Biochemist: The target is ribonuclease P protein subunit p20 from Anaeramoeba, possibly just one domain: MNLSNYNFVKRVPVHPKSNKNDIYVCSKNSINSLMKRAIKLFDSGVFQIKIHALGYSINKAIEFALLLQEKYLNNLEVSPTTSSEELFDEYQPIEDGLEPISQTRVNSSIHILITRKKD

The starting binder is a nanobody, numbered sequentially along its chain: QVQLVESGGGSVQAGGSLRLSCVASGDTDDVLSYGWFRQAPGKEREGVAALSLFFDKTYYADSVKGRFTVSLDNAKNTVYLQMNSLKPEDTALYYCAATDELIQDPLNPGEYAYWGQGTQVTVSA

Here is the predicted structure of the unmutated complex.
Amino acid sequence: MNLSNYNFVKRVPVHPKSNKNDIYVCSKNSINSLMKRAIKLFDSGVFQIKIHALGYSINKAIEFALLLQEKYLNNLEVSPTTSSEELFDEYQPIEDGLEPISQTRVNSSIHILITRKKD
Amino acid sequence: QVQLVESGGGSVQAGGSLRLSCVASGDTDDVLSYGWFRQAPGKEREGVAALSLFFDKTYYADSVKGRFTVSLDNAKNTVYLQMNSLKPEDTALYYCAATDELIQDPLNPGEYAYWGQGTQVTVSA
């Protein structure tokens, strides 16, 4: 397949609608900012949060969850699940007369449910 | 809270190019998506281009595909819209937008929480 005449364009995967208790980890956000967000949610009375990460961000999400558990003196229930996400990539033509090319790839994900323990 | 300031608008003849800039400040580490939107007089605000940091993807309206490119300089917290091969129908007030929530429709203005003041782009025939 000759892609020299194409721009790579990734498509949005199908995903559930997010809510305020979902924290999405990406390369841009720092663990410090993620910690601040989680602490703010718990301080507001939120009982349960879910941490999401894809591919390269999975390691950061795990580190984030472990640091949260340390901060709360292990008084958090941590329930990780892993999954595979289908990502739909599109190669947009640079030149007129070429058709777009669509490809599917699979990327690893982690979803970490964190629940405050009751006394 | 995220503040957005656009610049780079102006007047250009059809076929020309412009590059818009949007400097983000405040809680920028929380941002999951940036978008560019435009509004012509008497029309609704429409999505032009967007960038998702979680999915690592860019999105374009059909009317601008192949002509416009959105990008992010993470070190400068600056989002760019490179506009090539401009047409008179691209004339509009262009807005930068951001959200700290995961978006389902990246070109839907209703999904974005933070907005800039807009920068005018005028393309003459």
């Amino acid at each position: 397949m000759n892609l020299s005449n194409y721009n790579f364009v990734k498509r949005v995967p199908v995903h559930p609608k997010s809510n305020k208790n979902d924290i999405y980890v990406c390369s841009k956000n720092s663990i410090n900012s993620l910690m601040k967000r989680a602490i703010k949610l718990f301080d507001s009375g939120v009982f349960q949060i879910k941490i999401h990460a894809l591919g390269y961000s999975i390691n950061k999400a795990i580190e984030f969850a472990l640091l949260l558990q340390e901060k709360y003196l292990n008084n958090l229930e941590v329930s990780p699940t892993t999954s595979s996400e289908e990502l739909f990539d599109e190669y947009q033509p640079i030149e007129d007369g070429l058709e777009p090319i669509s490809q599917t790839r699979v990327n690893s994900s982690i979803h970490i449910l964190i629940t405050r323990k009751k006394d | 809270q995220v503040q957005l300031v656009e610049s780079g608008g102006g007047s250009v003849q059809a076929g020309g190019s412009l590059r818009l800039s949007c400097v983000a400040s405040g809680d920028t580490d929380d941002v999951l998506s940036y978008g560019w939107f435009r509004q012509a007089p008497g029309k609704e605000r429409e999505g032009v281009a967007a960038l998702s940091l979680f999915f690592d993807k860019t999105y374009y309206a059909d009317s601008v595909k192949g002509r416009f490119t959105v990008s992010l300089d993470n070190a400068k917290n600056t989002v760019y819209l490179q506009m090539n091969s401009l047409k008179p129908e691209d004339t509009a007030l262009y807005y930068c937008a951001a959200t700290d929530e995961l978006i389902q429709d990246p070109l839907n203005p209703g999904e974005y929480a933070y907005w800039g003041q807009g920068t005018q782009v005028t393309v003459s025939a």

Where does it sit?

Structural biologist: It covers target strands bearing Tyr24, His52, Ala53 and Leu54, and loops bearing Val12, His15, Lys28 and Ser30. All structures and binding effects here are computed, not measured. Each mutant is compared with the parent, the best design so far.

Biochemist: What would you anticipate from the binder swaps Leu32Pro in CDR1 and Leu53Tyr in CDR2?

Structural biologist: A large predicted decline. The leucines rest against target Tyr24 and Lys28, respectively, and the mutant cannot be placed reliably. Proline may distort the loop or tyrosine crowd the interface.

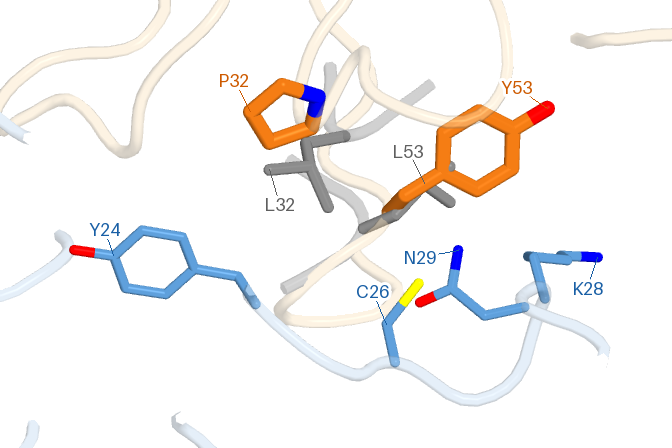
Leu32Pro and Leu53Tyr near target Tyr24 and Lys28, with old side chains gray, new ones orange and target residues blue. Only one of the repeated predictions is pictured each time, with dashes for its possible hydrogen bonds; the text counts only contacts that most of the models share.

Biochemist: True or false: Phe55Trp, in CDR2, strengthens binding.

Structural biologist: False; predicted binding is essentially unchanged. Tryptophan keeps contact with target His15 and Leu54 and hydrogen-bonds to His15, but loses Pro13. CDR3 also gives up some contact with His15 and Val12, so gains and losses may cancel.

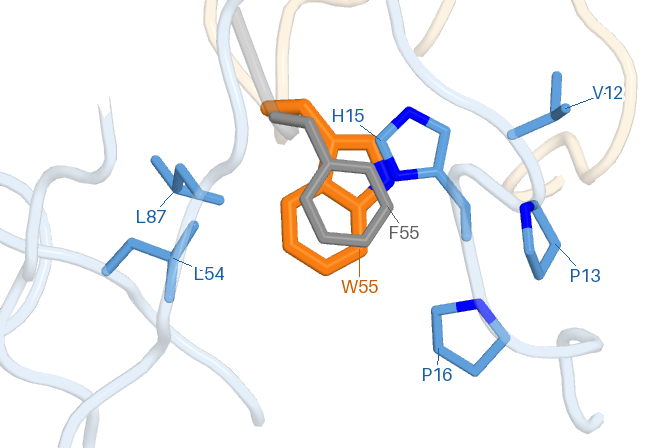
Phe55Trp near target Pro13, His15 and Leu54.

Biochemist: Gain, loss or no change from Asp29His in CDR1?

Structural biologist: A predicted loss. Aspartate hydrogen-bonds to target Ser30 and touches Ser33, while the mutant's position is uncertain. A short, acidic side chain may suit this polar patch better than a ring.

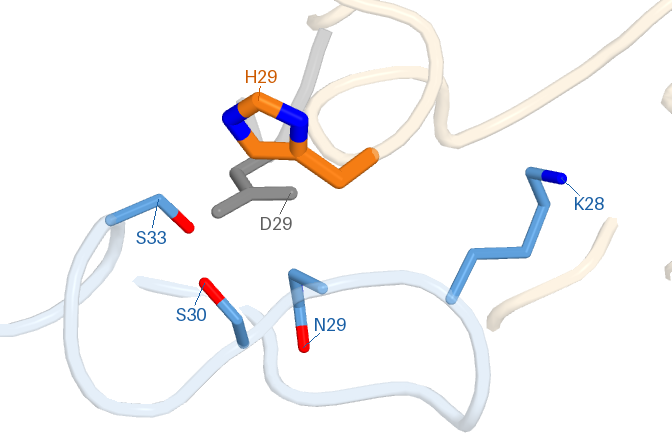
Asp29His near target Ser30 and Ser33.

Biochemist: With Asp29Gln and Phe55Ser, does the binder become less sticky?

Structural biologist: Yes, much less in the prediction, with no dependable binding geometry. Glutamine removes the charge beside target Ser30, and serine removes the ring against Pro13, His15 and Leu54. Either could matter.

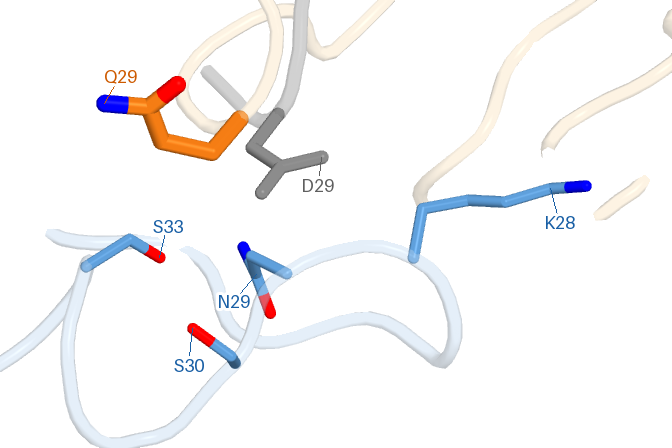
Asp29Gln near target Ser30 and Ser33.

Biochemist: What do you expect from Leu32Tyr with Leu53Ser?

Structural biologist: A steep predicted decline, and the model settles on no clear arrangement. The leucines' nonpolar contacts with target Tyr24 and Lys28 may need that particular shape, though neither swap is tested alone.

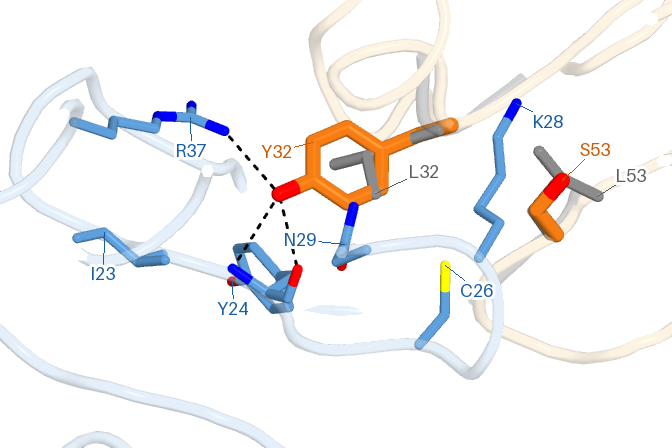
Leu32Tyr and Leu53Ser near target Tyr24 and Lys28.

Biochemist: True or false: Asp29Gly with Pro106His, in CDR3, improves binding.

Structural biologist: False; modelled binding is far weaker, and the placement is unreliable. Glycine has no side chain to reach target Ser30, and histidine puts a polar ring where proline meets Val12. Their effects cannot be separated.

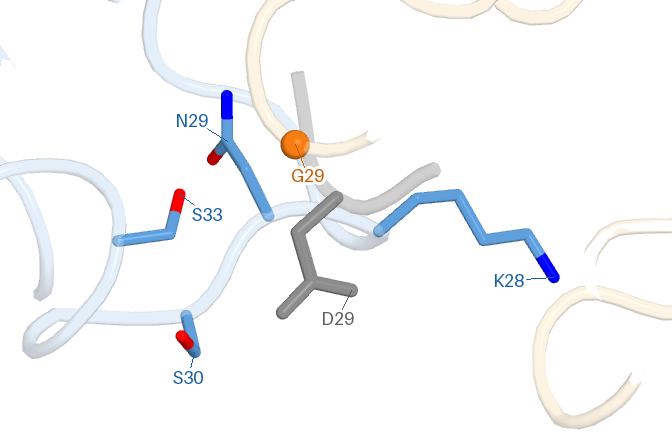
Asp29Gly near target Ser30 and Ser33.

Biochemist: Gain, loss or no change from Lys57Ser, in CDR2, with Pro106Leu?

Structural biologist: A predicted gain, making this the parent. Lysine's hydrogen bond to the target Phe88 backbone gives way to serine lying against Lys10 and Arg11. Leucine keeps proline's contact with Val12. Binder Thr58 now pairs backbones with target Lys10, while binder Asp56 and Tyr60 reach Lys10 and Val9, respectively. Removing a long, positive side chain may let CDR2 approach this basic stretch, but the swaps share the credit.

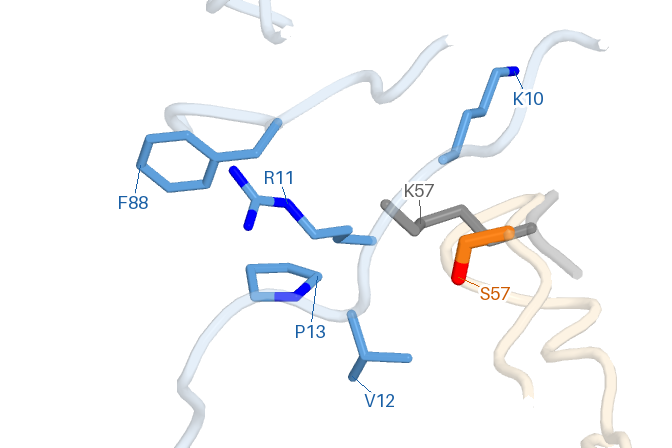
Lys57Ser near target Lys10, Arg11 and Phe88.

Biochemist: Does Phe54Asp, in CDR2, make the binder less sticky?

Structural biologist: Yes, far less by prediction, and no trustworthy complex emerges. Phenylalanine nestles against target Tyr24, Val25, His52, Ala53 and Leu54. A small, charged group is probably a poor fit for that largely nonpolar surface.

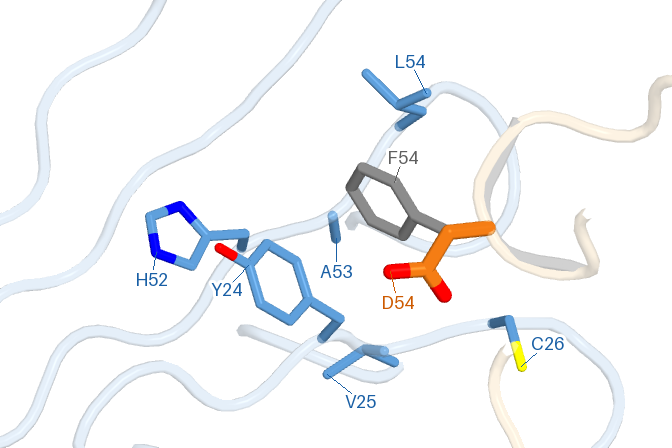
Phe54Asp, overlaid on the parent's pose, near target Tyr24, His52, Ala53 and Leu54.

Biochemist: What would you anticipate from Asp29Lys?

Structural biologist: A predicted decline. This parent's aspartate touches target Ser33; the lysine instead makes a backbone hydrogen bond to Asn29. Positive charge near target Lys28 may be unwelcome, and the histidine result also suggests a preference for aspartate.

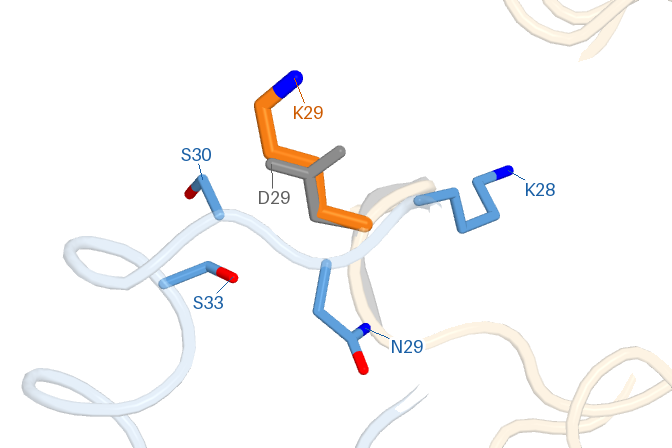
Asp29Lys near target Lys28, Asn29 and Ser33.

Biochemist: True or false: Ile103Pro, in CDR3, strengthens binding.

Structural biologist: True, predicted binding improves, and this becomes the parent. Both residues make a backbone hydrogen bond to target His15, and CDR2 actually loses some packing against Lys10 and Arg11. The contacts don't explain the gain; proline may stiffen the loop in a useful shape.

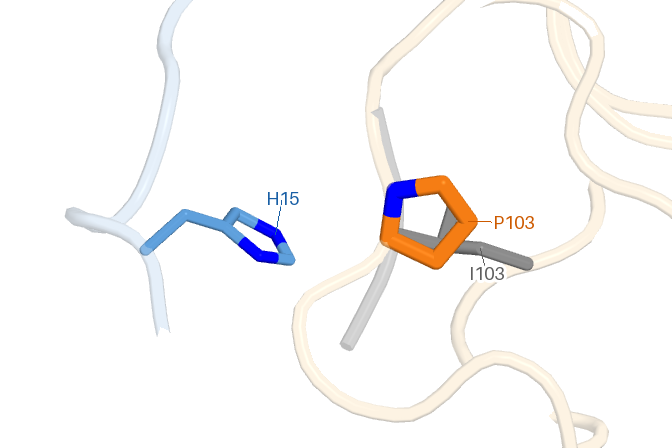
Ile103Pro beside target His15.

Biochemist: Gain, loss or no change from Asp56Gly in CDR2 with Asp100Lys in CDR3?

Structural biologist: A computed loss. Glycine keeps the backbone hydrogen bond to target Lys10 but forfeits aspartate's salt bridge. Binder Asp100 only grazes target Arg37, and lysine finds no lasting partner. Both swaps remove negative charge near basic residues, so either could contribute.

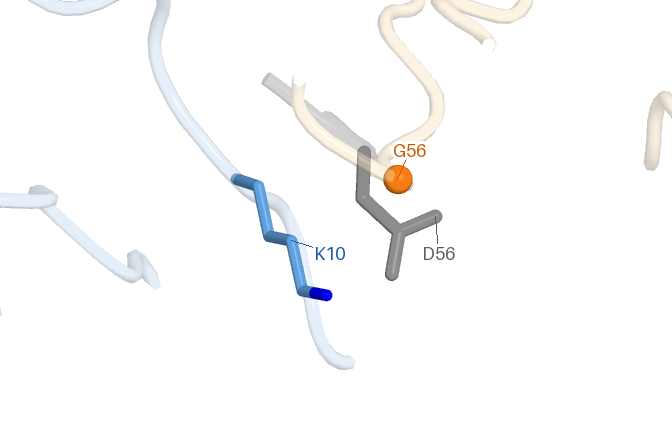
Asp56Gly beside target Lys10.

Biochemist: With Leu102Asp, in CDR3, is the binder less sticky?

Structural biologist: Yes, predicted binding is much weaker. Aspartate retains leucine's contacts with target His15 and Tyr24 and its backbone hydrogen bond to Ser18, even adding a hydrogen bond to His15. Shielding a charge from water between those rings probably costs more than that bond repays.

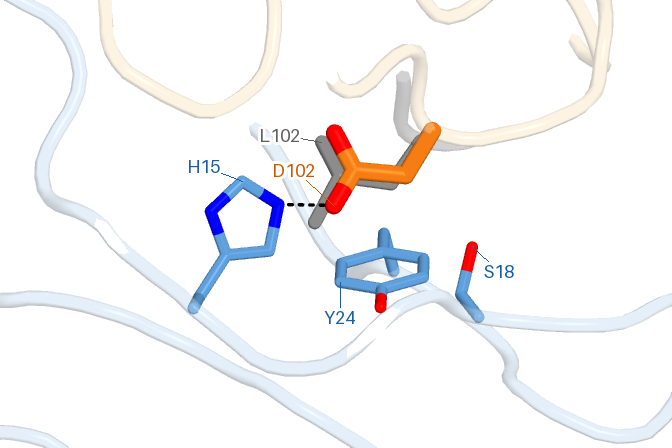
Leu102Asp near target His15, Ser18 and Tyr24.

Biochemist: What do you expect from Phe54Gln with Phe55Leu?

Structural biologist: A large predicted decline, leaving the docking uncertain. The binder loses both rings covering the target from Tyr24 across Leu54 to Pro13. That fits the Phe54Asp result, though the leucine's share is unknown.

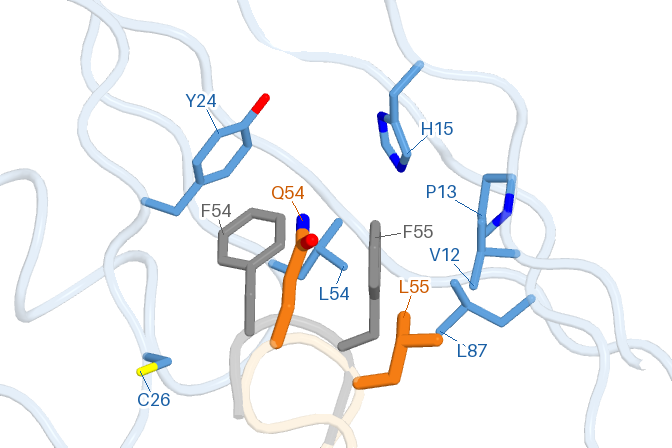
Phe54Gln and Phe55Leu near target Pro13, Tyr24 and Leu54.

Biochemist: True or false: Tyr59Asn in CDR2 with Glu101Tyr in CDR3 strengthens binding.

Structural biologist: True, modelled binding improves, giving a new parent. Binder Tyr59 leans on target Arg11 and Val12; asparagine still touches Val12 and hydrogen-bonds to its backbone. Binder Ser57 also gains contact with both. Position 101 only brushes target Ser18 before and after. A closer CDR2 fit is plausible, but neither swap is isolated.

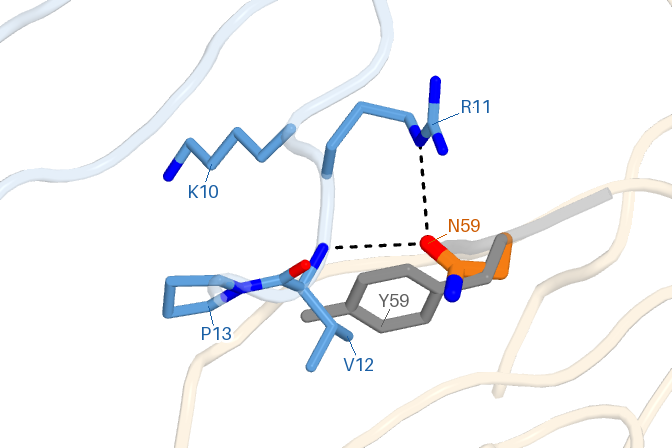
Tyr59Asn near target Arg11 and Val12.

Biochemist: Gain, loss or no change from Phe55Trp on this parent?

Structural biologist: Essentially no predicted change, so the parent stays. Tryptophan keeps contact with target Val12, Pro13, His15 and Leu54 and adds Leu87. However, binder Leu102 loses His15, and binder Gly66 loses its backbone hydrogen bond to Asn7. The larger ring seems tolerated without benefit.

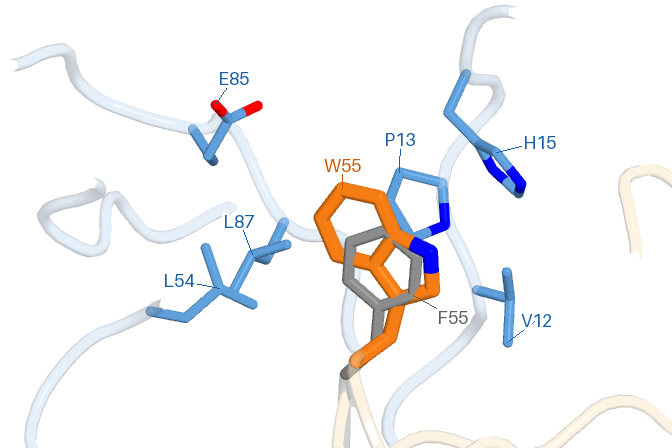
Phe55Trp near target Val12, His15, Leu54 and Leu87.

Biochemist: Which design is best overall?

Structural biologist: The one carrying Lys57Ser, Tyr59Asn, Glu101Tyr, Ile103Pro and Pro106Leu, predicted to bind far better than the start, with a confidently modelled interface: QVQLVESGGGSVQAGGSLRLSCVASGDTDDVLSYGWFRQAPGKEREGVAALSLFFDSTNYADSVKGRFTVSLDNAKNTVYLQMNSLKPEDTALYYCAATDYLPQDLLNPGEYAYWGQGTQVTVSA

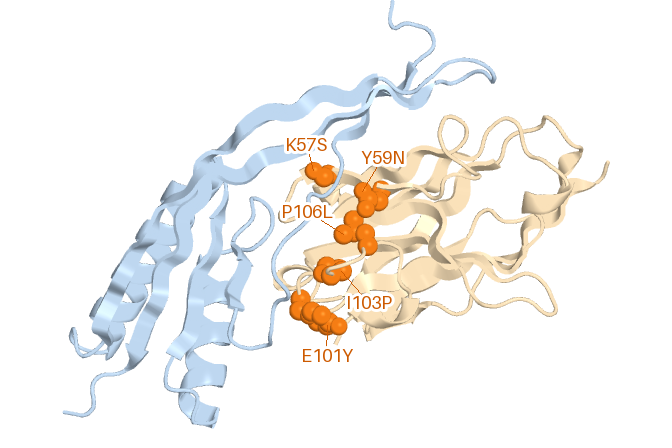
The final complex, with the target pale blue, the binder pale orange and the changed side chains as orange spheres.

Biochemist: So what does this target want from a binder?

Structural biologist: The predictions favor a nonpolar core: binder Phe54 against target Tyr24, His52, Ala53 and Leu54, an aromatic ring at 55 by Pro13 and His15, and Leu102 between His15 and Tyr24. Around it, they favor Asp29 near target Ser30 and Pro103 by His15.

On evidence from paired swaps, they also favor leucines at binder positions 32, 53 and 106, and a CDR2 that follows the target from Lys10 to Val12, with Asp56 for the salt bridge, backbone pairing at Thr58, and small polar residues at 57 and 59. They argue against acids at 54 or 102, losing the ring at 54, and adding positive charge near the target's basic residues.